A lone histidine sits amid the mostly nonpolar residues of this binding site, offering both a ring to lean against and nitrogens for hydrogen bonding. It belongs to the target, a HypC/HybG/HupF family hydrogenase formation chaperone from an Acidimicrobiaceae bacterium. The binder is a nanobody of 124 residues. The structures and binding effects described here, however believable, are computed and not measured.

Target sequence: MCVSVLAKVLEVDGPVAWVDIAGQRRGYNALLFPEVTLGDRVLVHAGMVIQILDDNEAEEVEAAIKELQDIDKTWGQIDPVLESE

Starting nanobody: QVQLQESGGGLVQAGGSLRLSCAASEHIPSNYVDGWFRQAPGKEREFVAAIFLIDGATYYADSVKGRFTISRDNAKRTQYLQMSSLKPEDTAVYYCAAISTELDDETRRPYAYWGQGTQVTVSS

This is the structural model for those sequences.
Amino acid sequence: MCVSVLAKVLEVDGPVAWVDIAGQRRGYNALLFPEVTLGDRVLVHAGMVIQILDDNEAEEVEAAIKELQDIDKTWGQIDPVLESE
Amino acid sequence: QVQLQESGGGLVQAGGSLRLSCAASEHIPSNYVDGWFRQAPGKEREFVAAIFLIDGATYYADSVKGRFTISRDNAKRTQYLQMSSLKPEDTAVYYCAAISTELDDETRRPYAYWGQGTQVTVSS
């Protein structure tokens, strides 16, 4: 499944960014963005970090995800993605 | 073992265009991403562009958005980087790569295959 996920970086280990998603620590491939650092908020697509978000972008994405979660509380899972198309 | 071979580099005037090609010696699985990176003298290697084999999604570094386009011909096992509106700061050795999207279960590291690099020089 090819969806984008918002995550916050807890640790960087070479090409791997360890992030928190729903209380679980997960490792994602960060070879596209070796400059990723602790505390960055990132988008992940198909297992790779594809964007490091600045504070404004991250707030916009988080707000969009919260709106979707409020709508979909009883409908099962919707993957968190950027609002667009 | 996958081998990647770049071609198409060279000397070009500012404002010009080049098309880089990267041919793979074997089929690359769909859970890989094809990409381009570049390294200028005295700088660290930086991401330029990527195309995901699974869905064709493309991503670009901010410094090249709108000027560079990555594409892939799956039948030829070849990816391309079309570079337009070139600037002197685009001067670098360009490397193509094929990188697994997922991490290896044991080593916790991605697999990556790298080309040997092709020089692009943009003169003013």
């Amino acid at each position: 499944m090819c969806v984008s996920v918002l995550a916050k970086v807890l640790e960087v280990d070479g090409p791997v960014a360890w992030v928190d998603i729903a209380g679980q620590r997960r490792g994602y491939n960060a070879l596209l963005f070796p400059e990723v650092t602790l505390g960055d908020r990132v988008l992940v697509h198909a297992g790779m970090v594809i964007q490091i978000l600045d504070d404004n972008e991250a707030e916009e994405v988080e707000a969009a995800i919260k709106e979707l979660q409020d709508i979909d509380k009883t409908w099962g899972q919707i993957d968190p993605v950027l609002e667009s198309e | 073992q996958v081998q990647l071979q770049e071609s198409g580099g060279g000397l070009v005037q500012a404002g010009g265009s080049l098309r880089l090609s990267c041919a793979a010696s074997e089929h690359i699985p769909s859970n890989y991403v094809d990409g381009w990176f570049r390294q200028a003298p005295g700088k660290e290697r930086e991401f330029v562009a990527a195309i995901f084999l699974i869905d064709g999604a493309t991503y670009y570094a901010d410094s090249v958005k709108g000027r560079f386009t990555i594409s892939r011909d799956n039948a030829k096992r070849t990816q391309y980087l079309q570079m337009s509106s070139l600037k002197p700061e685009d001067t670098a050795v360009y490397y193509c790569a094929a990188i697994s999207t997922e991490l290896d279960d044991e080593t916790r590291r991605p697999y990556a295959y790298w080309g040997q690099g092709t020089q692009v020089t943009v003169s003013s």

Numbering runs sequentially along each chain and follows no antibody scheme. The binder's CDR2 loop faces that histidine, target His45, its framework covers target Leu32 and Phe33, and its CDR3 loop lies over target Pro15, Asn29 and Leu31. Each variant is built on and compared with the current lead, initially the starting nanobody.

## Variant 1

Ile54Trp alters a CDR2 residue with no stable target contact, and Pro110Leu replaces a CDR3 proline resting on target Pro15, Asn29 and Leu31. The pair scores below the current lead. The complex cannot be modelled reliably, and either edit could be responsible.

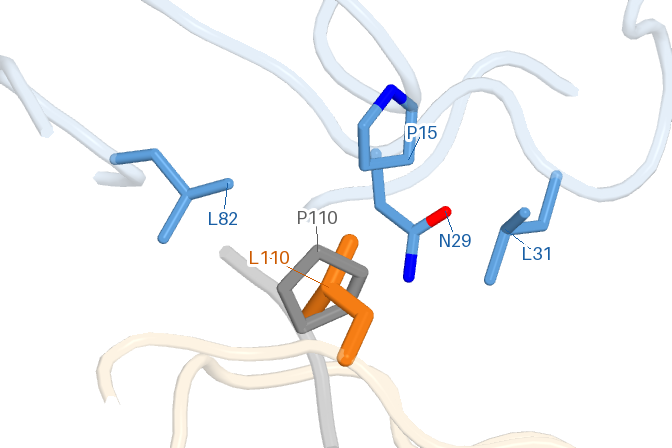
Pro110Leu beside target Pro15, Asn29 and Leu31, with the old side chain gray, the new one orange and target residues blue. Here and below, any dashes link polar atoms that lie close in one sampled model; the description keeps to bonds found in a majority of the models.

## Variant 2

Pro110Thr replaces the same proline, while Ala50Glu changes a CDR2 residue touching target Leu32. The result is computed to be strongly unfavorable, with no dependable binding geometry. Placing a carboxylate against leucine may be costly, as may losing proline's rigidity.

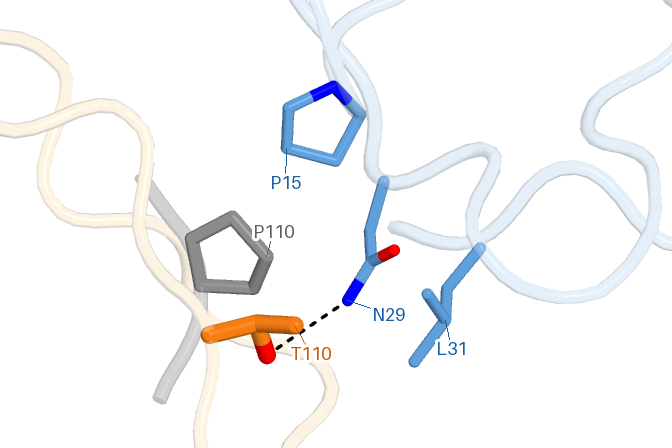
Pro110Thr with target Pro15, Asn29 and Leu31.

## Variant 3

Arg109Tyr replaces a CDR3 arginine that touches target Pro15 and holds target Asp13 through a salt bridge and a hydrogen bond to its backbone. The score is essentially unchanged, and the edit is not kept. Tyrosine retains only the Pro15 contact, while binder Ala57 reaches target His45 and binder Asp62 nears the like-charged target Glu57. The salt bridge appears dispensable, perhaps because water competes for both charges.

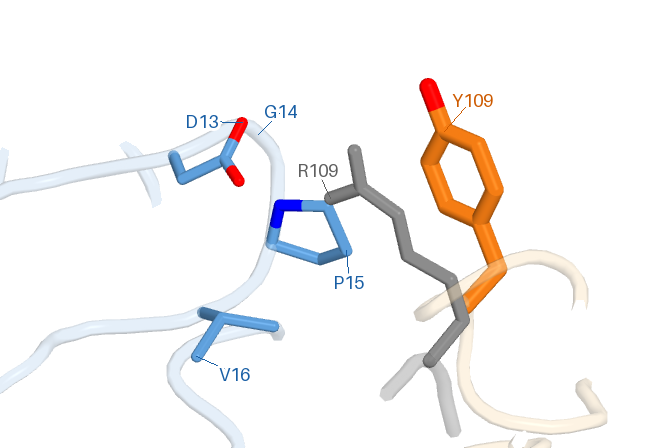
Arg109Tyr with target Asp13, Gly14, Pro15 and Val16.

## Variant 4

In CDR3, Ile99Leu and Thr101Ile change residues touching target Leu31 and Met48, respectively. Together they are predicted to be harmless, but bring no gain and are set aside. Leu99 spans target Leu31, Leu32 and Met48, Ile101 shifts to target Ala46 and Gly47, and binder Asp62 again approaches target Glu57. Broader contact need not mean a better score.

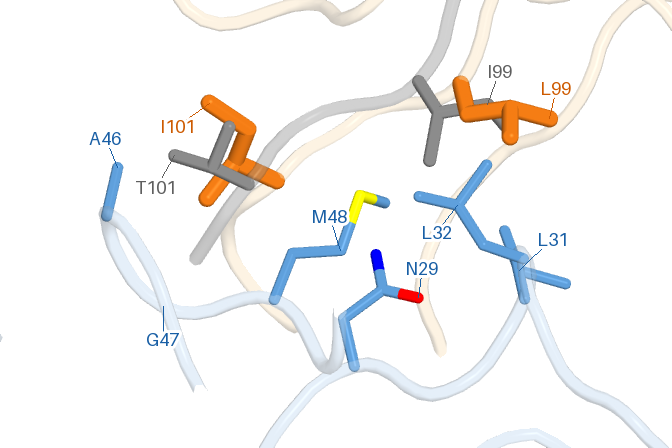
Ile99Leu and Thr101Ile among target Leu31, Leu32, Ala46, Gly47 and Met48.

## Variant 5

Phe52Leu removes a CDR2 ring lying against target His45, Ala46, Met48 and Ile50, and Leu103Phe enlarges a CDR3 residue on target Val16, Gly27 and Asn29. This variant scores far below the current lead, and its placement is uncertain. Leucine may underfill the ring's space, though the pair does not isolate that effect.

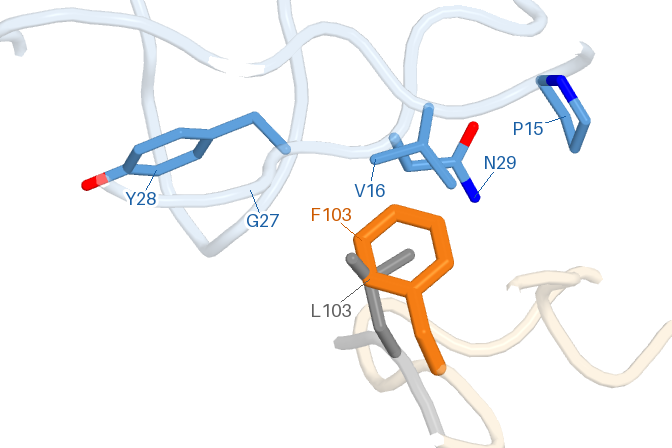
Leu103Phe near target Val16, Gly27, Tyr28 and Asn29.

## Variant 6

Tyr59His changes a CDR2 ring that meets target His45 and Ile50, while Ile99Gly deletes the side chain touching target Leu31. A weaker binder is expected, and no trustworthy arrangement emerges. Glycine could both leave a gap and loosen CDR3.

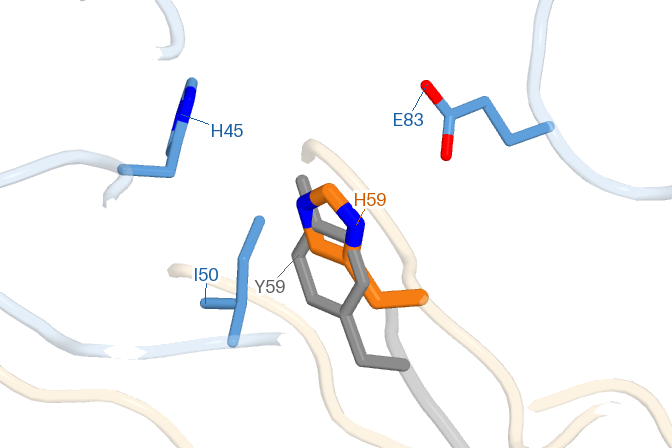
Tyr59His with target His45, Ile50 and Glu83.

## Variant 7

Asp55Glu lengthens a CDR2 residue that touches target Cys2 and hydrogen bonds to target His45. The edit is predicted to be harmful. Glutamate preserves the hydrogen bond but loses the cysteine contact. Since the charge is the same, the shorter side chain probably just fits better.

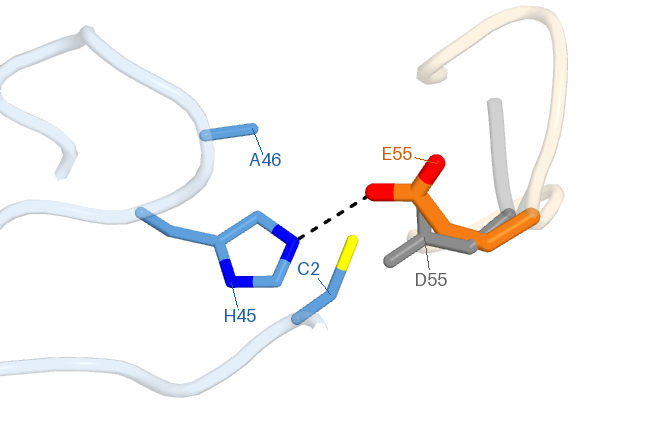
Asp55Glu with target Cys2, His45 and Ala46.

## Variant 8

Thr101Phe enlarges the residue on target Met48, and Leu103Thr shrinks the one on target Val16, Gly27 and Asn29. The combination is inferior by the score. Its contacts are too uncertain to read, but crowding at binder position 101 and lost nonpolar surface at 103 are both plausible.

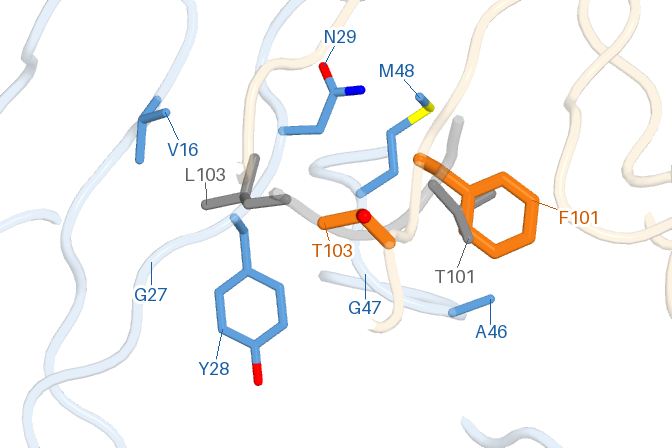
Thr101Phe and Leu103Thr with target Val16, Gly27, Asn29, Ala46 and Met48.

## Variant 9

Ile99Phe and Thr101Leu add bulk where the binder meets target Leu31 and Met48. They score level with the current lead, which stays. Phe99 covers target Leu31, Leu32 and Met48, and Leu101 moves to target Ala46, but binder Leu103 leaves target Asn29. The gains and losses may cancel.

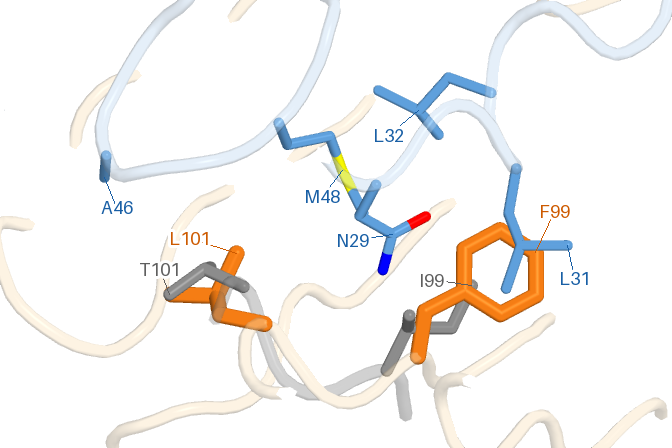
Ile99Phe and Thr101Leu among target Leu31, Leu32, Ala46 and Met48.

## Variant 10

Arg108Glu reverses the charge of a CDR3 residue that only grazes target Val16 and Trp18. It is computed to be neutral and is not adopted. Glutamate stays equally peripheral, suggesting that charge matters little here. Elsewhere, binder Ala57 meets target His45 and binder Ala50 leaves target Leu32.

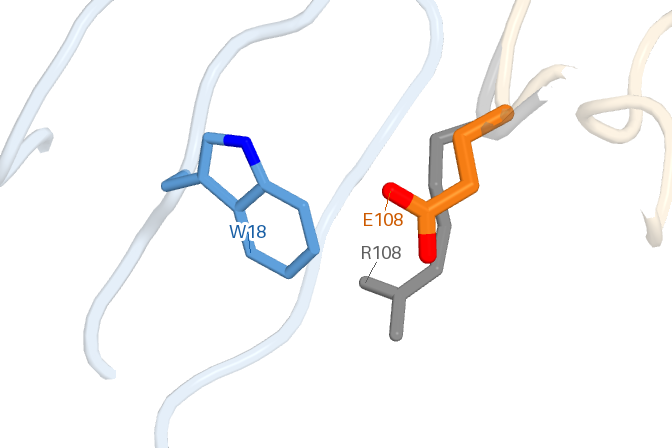
Arg108Glu near target Trp18.

## Variant 11

Phe52His puts a polar ring in place of the one on target His45, Ala46, Met48 and Ile50, and Arg109Gly removes the partner of target Asp13 and Pro15. A much weaker binder is expected, with no reliable model of the complex. Because the arginine was replaceable in variant 3, suspicion falls on Phe52His, although glycine could also unsettle CDR3.

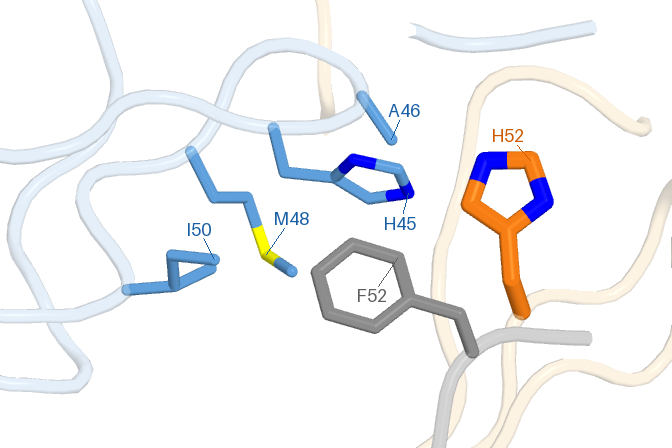
Phe52His with target His45, Ala46, Met48 and Ile50.

## Variant 12

Thr101Lys brings a positive charge to the position touching target Met48. This single edit is computed to be unfavorable. Its contacts cannot be assigned with confidence, but a long, charged side chain probably suits this nonpolar patch less well than threonine, isoleucine or leucine.

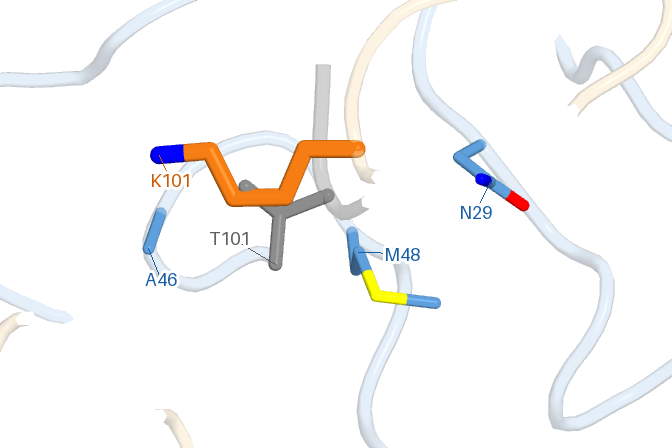
Thr101Lys with target Asn29, Ala46 and Met48.

## Variant 13

Phe52Trp enlarges the ring against target His45, Ala46, Met48 and Ile50. It scores below the current lead. Yet tryptophan keeps those neighbors and hydrogen bonds to the backbone of target His45 and Ala46, while binder Ala57 reaches His45 and binder Tyr59 bonds to target Ser4. These contacts do not explain the loss.

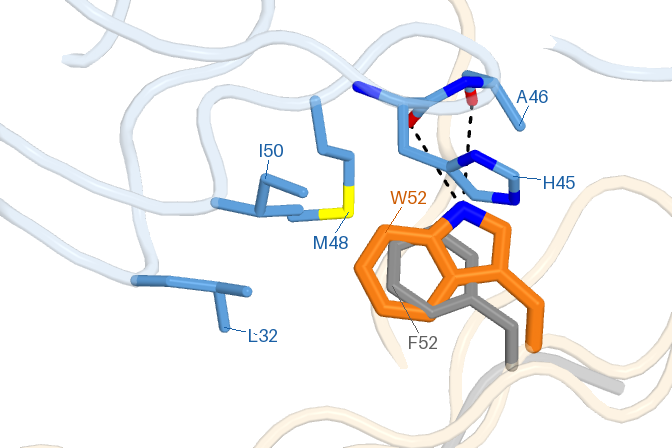
Phe52Trp with target Leu32, His45, Ala46, Met48 and Ile50.

## Variant 14

Tyr59Leu removes the ring on target His45 and Ile50, while Leu103Tyr adds one at the position facing target Val16, Gly27 and Asn29. The score hardly moves, so the current lead remains. Leu59 touches target Phe33 and Ile50, and Tyr103 hydrogen bonds to the target backbone from Gly27 to Asn29. Contacts lost by binder Phe47, Ala50 and Arg109 may offset the new bonds.

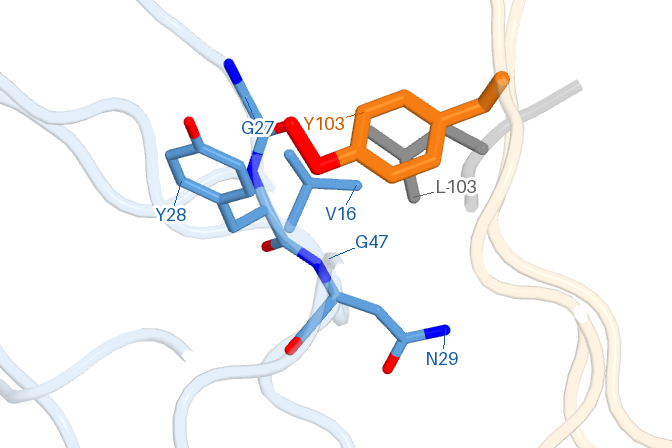
Leu103Tyr with target Val16, Gly27, Tyr28 and Asn29.

## Variant 15

Leu103Tyr now comes with Tyr59Ser, which leaves a small polar group facing target His45 and Ile50. This pairing is inferior by the score. Ser59 hydrogen bonds to the backbone of target Ile50, and Tyr103 touches only target Val16. As only position 59 differs from variant 14, the binder likely needs some bulk there.

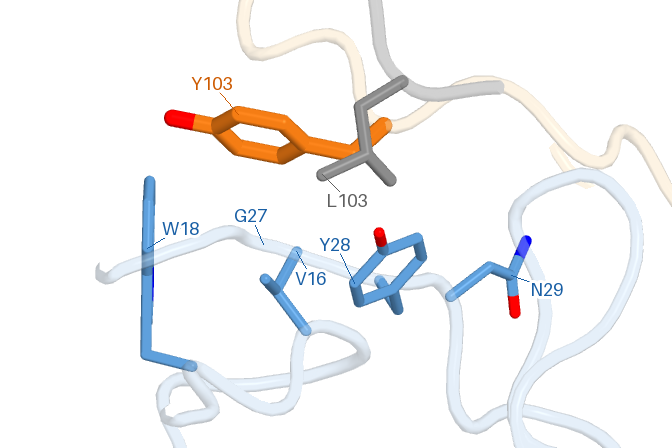
Leu103Tyr with target Val16, Trp18, Gly27, Tyr28 and Asn29.

## Variant 16

Tyr59His, facing target His45 and Ile50, joins Leu103Phe, facing target Val16, Gly27 and Asn29. The pair is predicted to be harmless, without displacing the current lead. His59 keeps target Ile50, and Phe103 lies on target Val16, Tyr28 and Asn29. Their tolerance here points toward Phe52Leu and Ile99Gly as the likelier liabilities in variants 5 and 6.

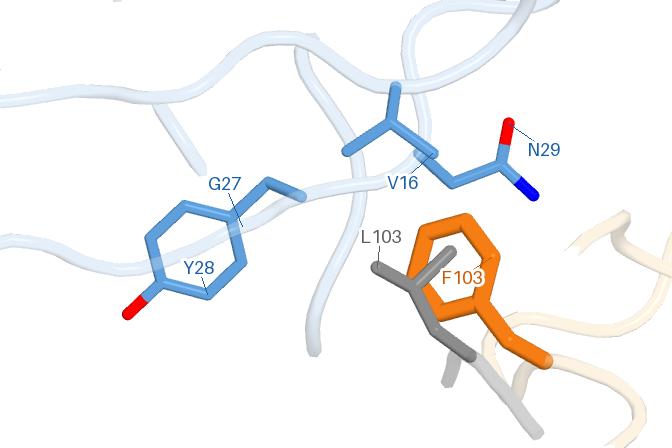
Leu103Phe with target Val16, Gly27, Tyr28 and Asn29.

## Variant 17

Ser100Asn changes a CDR3 residue whose backbone hydrogen bonds to target Asn29. The variant scores above the current lead and takes its place. That bond persists and binder Ile99 gains target Met48, though binder Arg109 and Pro110 lose target Pro15 and Leu31, respectively, and binder Asp62 nears target Glu57. Asparagine adds no contact of its own, so it may act through loop shape.

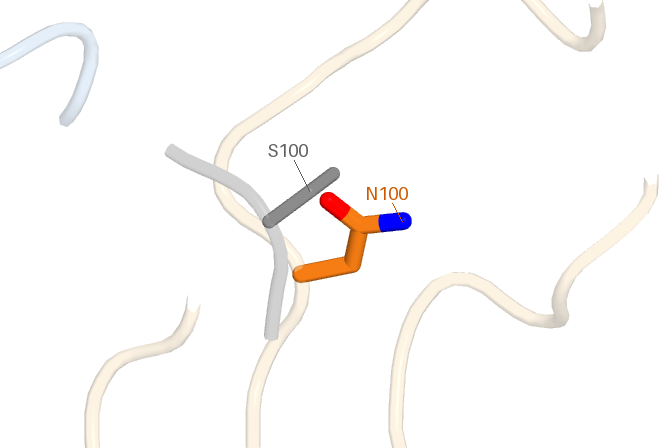
Ser100Asn, with no target residue close enough to draw.

## Variant 18

With Asn100 in place, Val33Ala trims a CDR1 residue touching target Met48, and Tyr59Phe removes the hydroxyl from the ring on target His45 and Ile50. The pair is predicted to be helpful, and both edits are carried forward. Ala33 only brushes Met48, while Phe59 keeps both neighbors. Binder Thr101 gains a hydrogen bond to the backbone of target Ala46, and binder Leu103 and Pro110 pick up target Gly27 and Leu31, while binder Ala50 and Ile99 lose target Leu32 and Leu31. The trimming may let CDR3 settle differently, but neither edit can be credited alone.

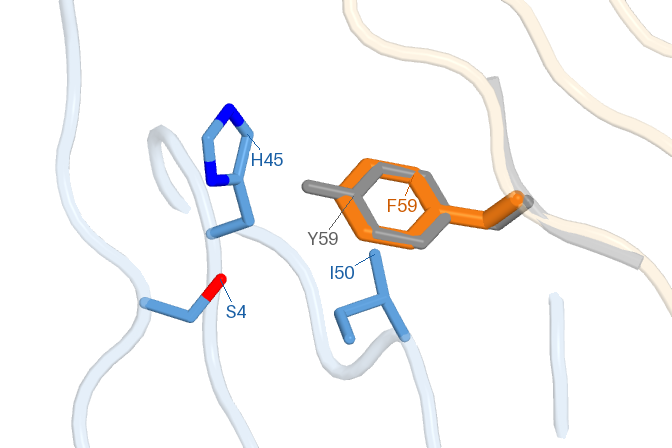
Tyr59Phe with target Ser4, His45 and Ile50.

## Variant 19

Tyr32Phe alters a CDR1 residue without a lasting target contact, and Arg108Gly removes a side chain that just skims target Val16. This variant is superior by the score and becomes the current lead. Neither position changes its contacts, which leaves the gain unexplained.

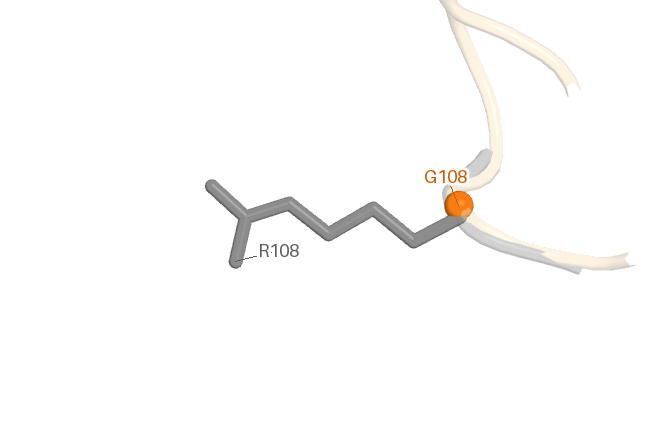
Arg108Gly, with no target residue near enough to show.

## The resulting design

Variant 19 is the best overall. It carries Tyr32Phe, Val33Ala, Tyr59Phe, Ser100Asn and Arg108Gly, scores far above the starting nanobody, and has a confidently predicted interface.

Final sequence: QVQLQESGGGLVQAGGSLRLSCAASEHIPSNFADGWFRQAPGKEREFVAAIFLIDGATFYADSVKGRFTISRDNAKRTQYLQMSSLKPEDTAVYYCAAINTELDDETGRPYAYWGQGTQVTVSS

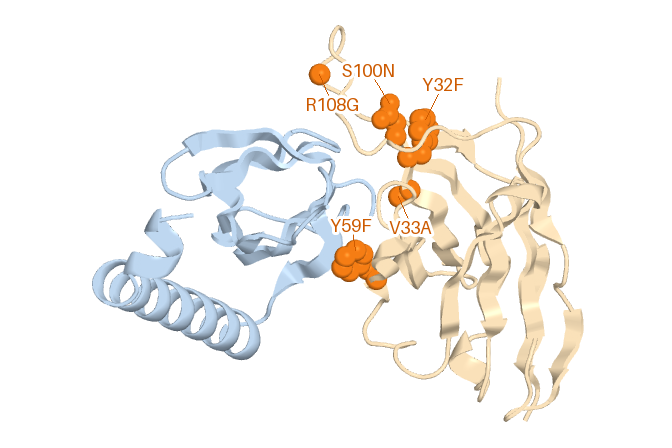
The final complex, with the target pale blue, the binder pale orange and the side chains that differ from the start as orange spheres.

## What this target wants

The predictions favor nonpolar rings of moderate size around target His45, Met48 and Ile50. Phenylalanine is preferred at binder position 52, and the best design also has it at 59, with the short Asp55 hydrogen bonding to the histidine. Binder Phe37 and Phe47, never edited, cover target Leu32, with Phe47 also reaching target Phe33.

In CDR3, the models favor a sizeable hydrophobic residue at 99, asparagine at 100, a modest uncharged one at 101, and leucine or an aromatic ring at 103. Binder Pro110 seems worth keeping against target Pro15, Asn29 and Leu31, although it is only ever replaced alongside another edit. The salt bridge from binder Arg109 to target Asp13 survives but appears optional. At the binder's margins, Ala33 is favored together with Phe59, and Phe32 together with Gly108.

The predictions argue against replacing binder Phe52, lengthening Asp55, or placing serine at 59 or lysine at 101, and less certainly against glycine at 99 or glutamate at 50. Extra hydrogen bonds and bulk do not reliably raise the score. The predicted gains come from preserving the central contacts and making subtle or trimming edits around them.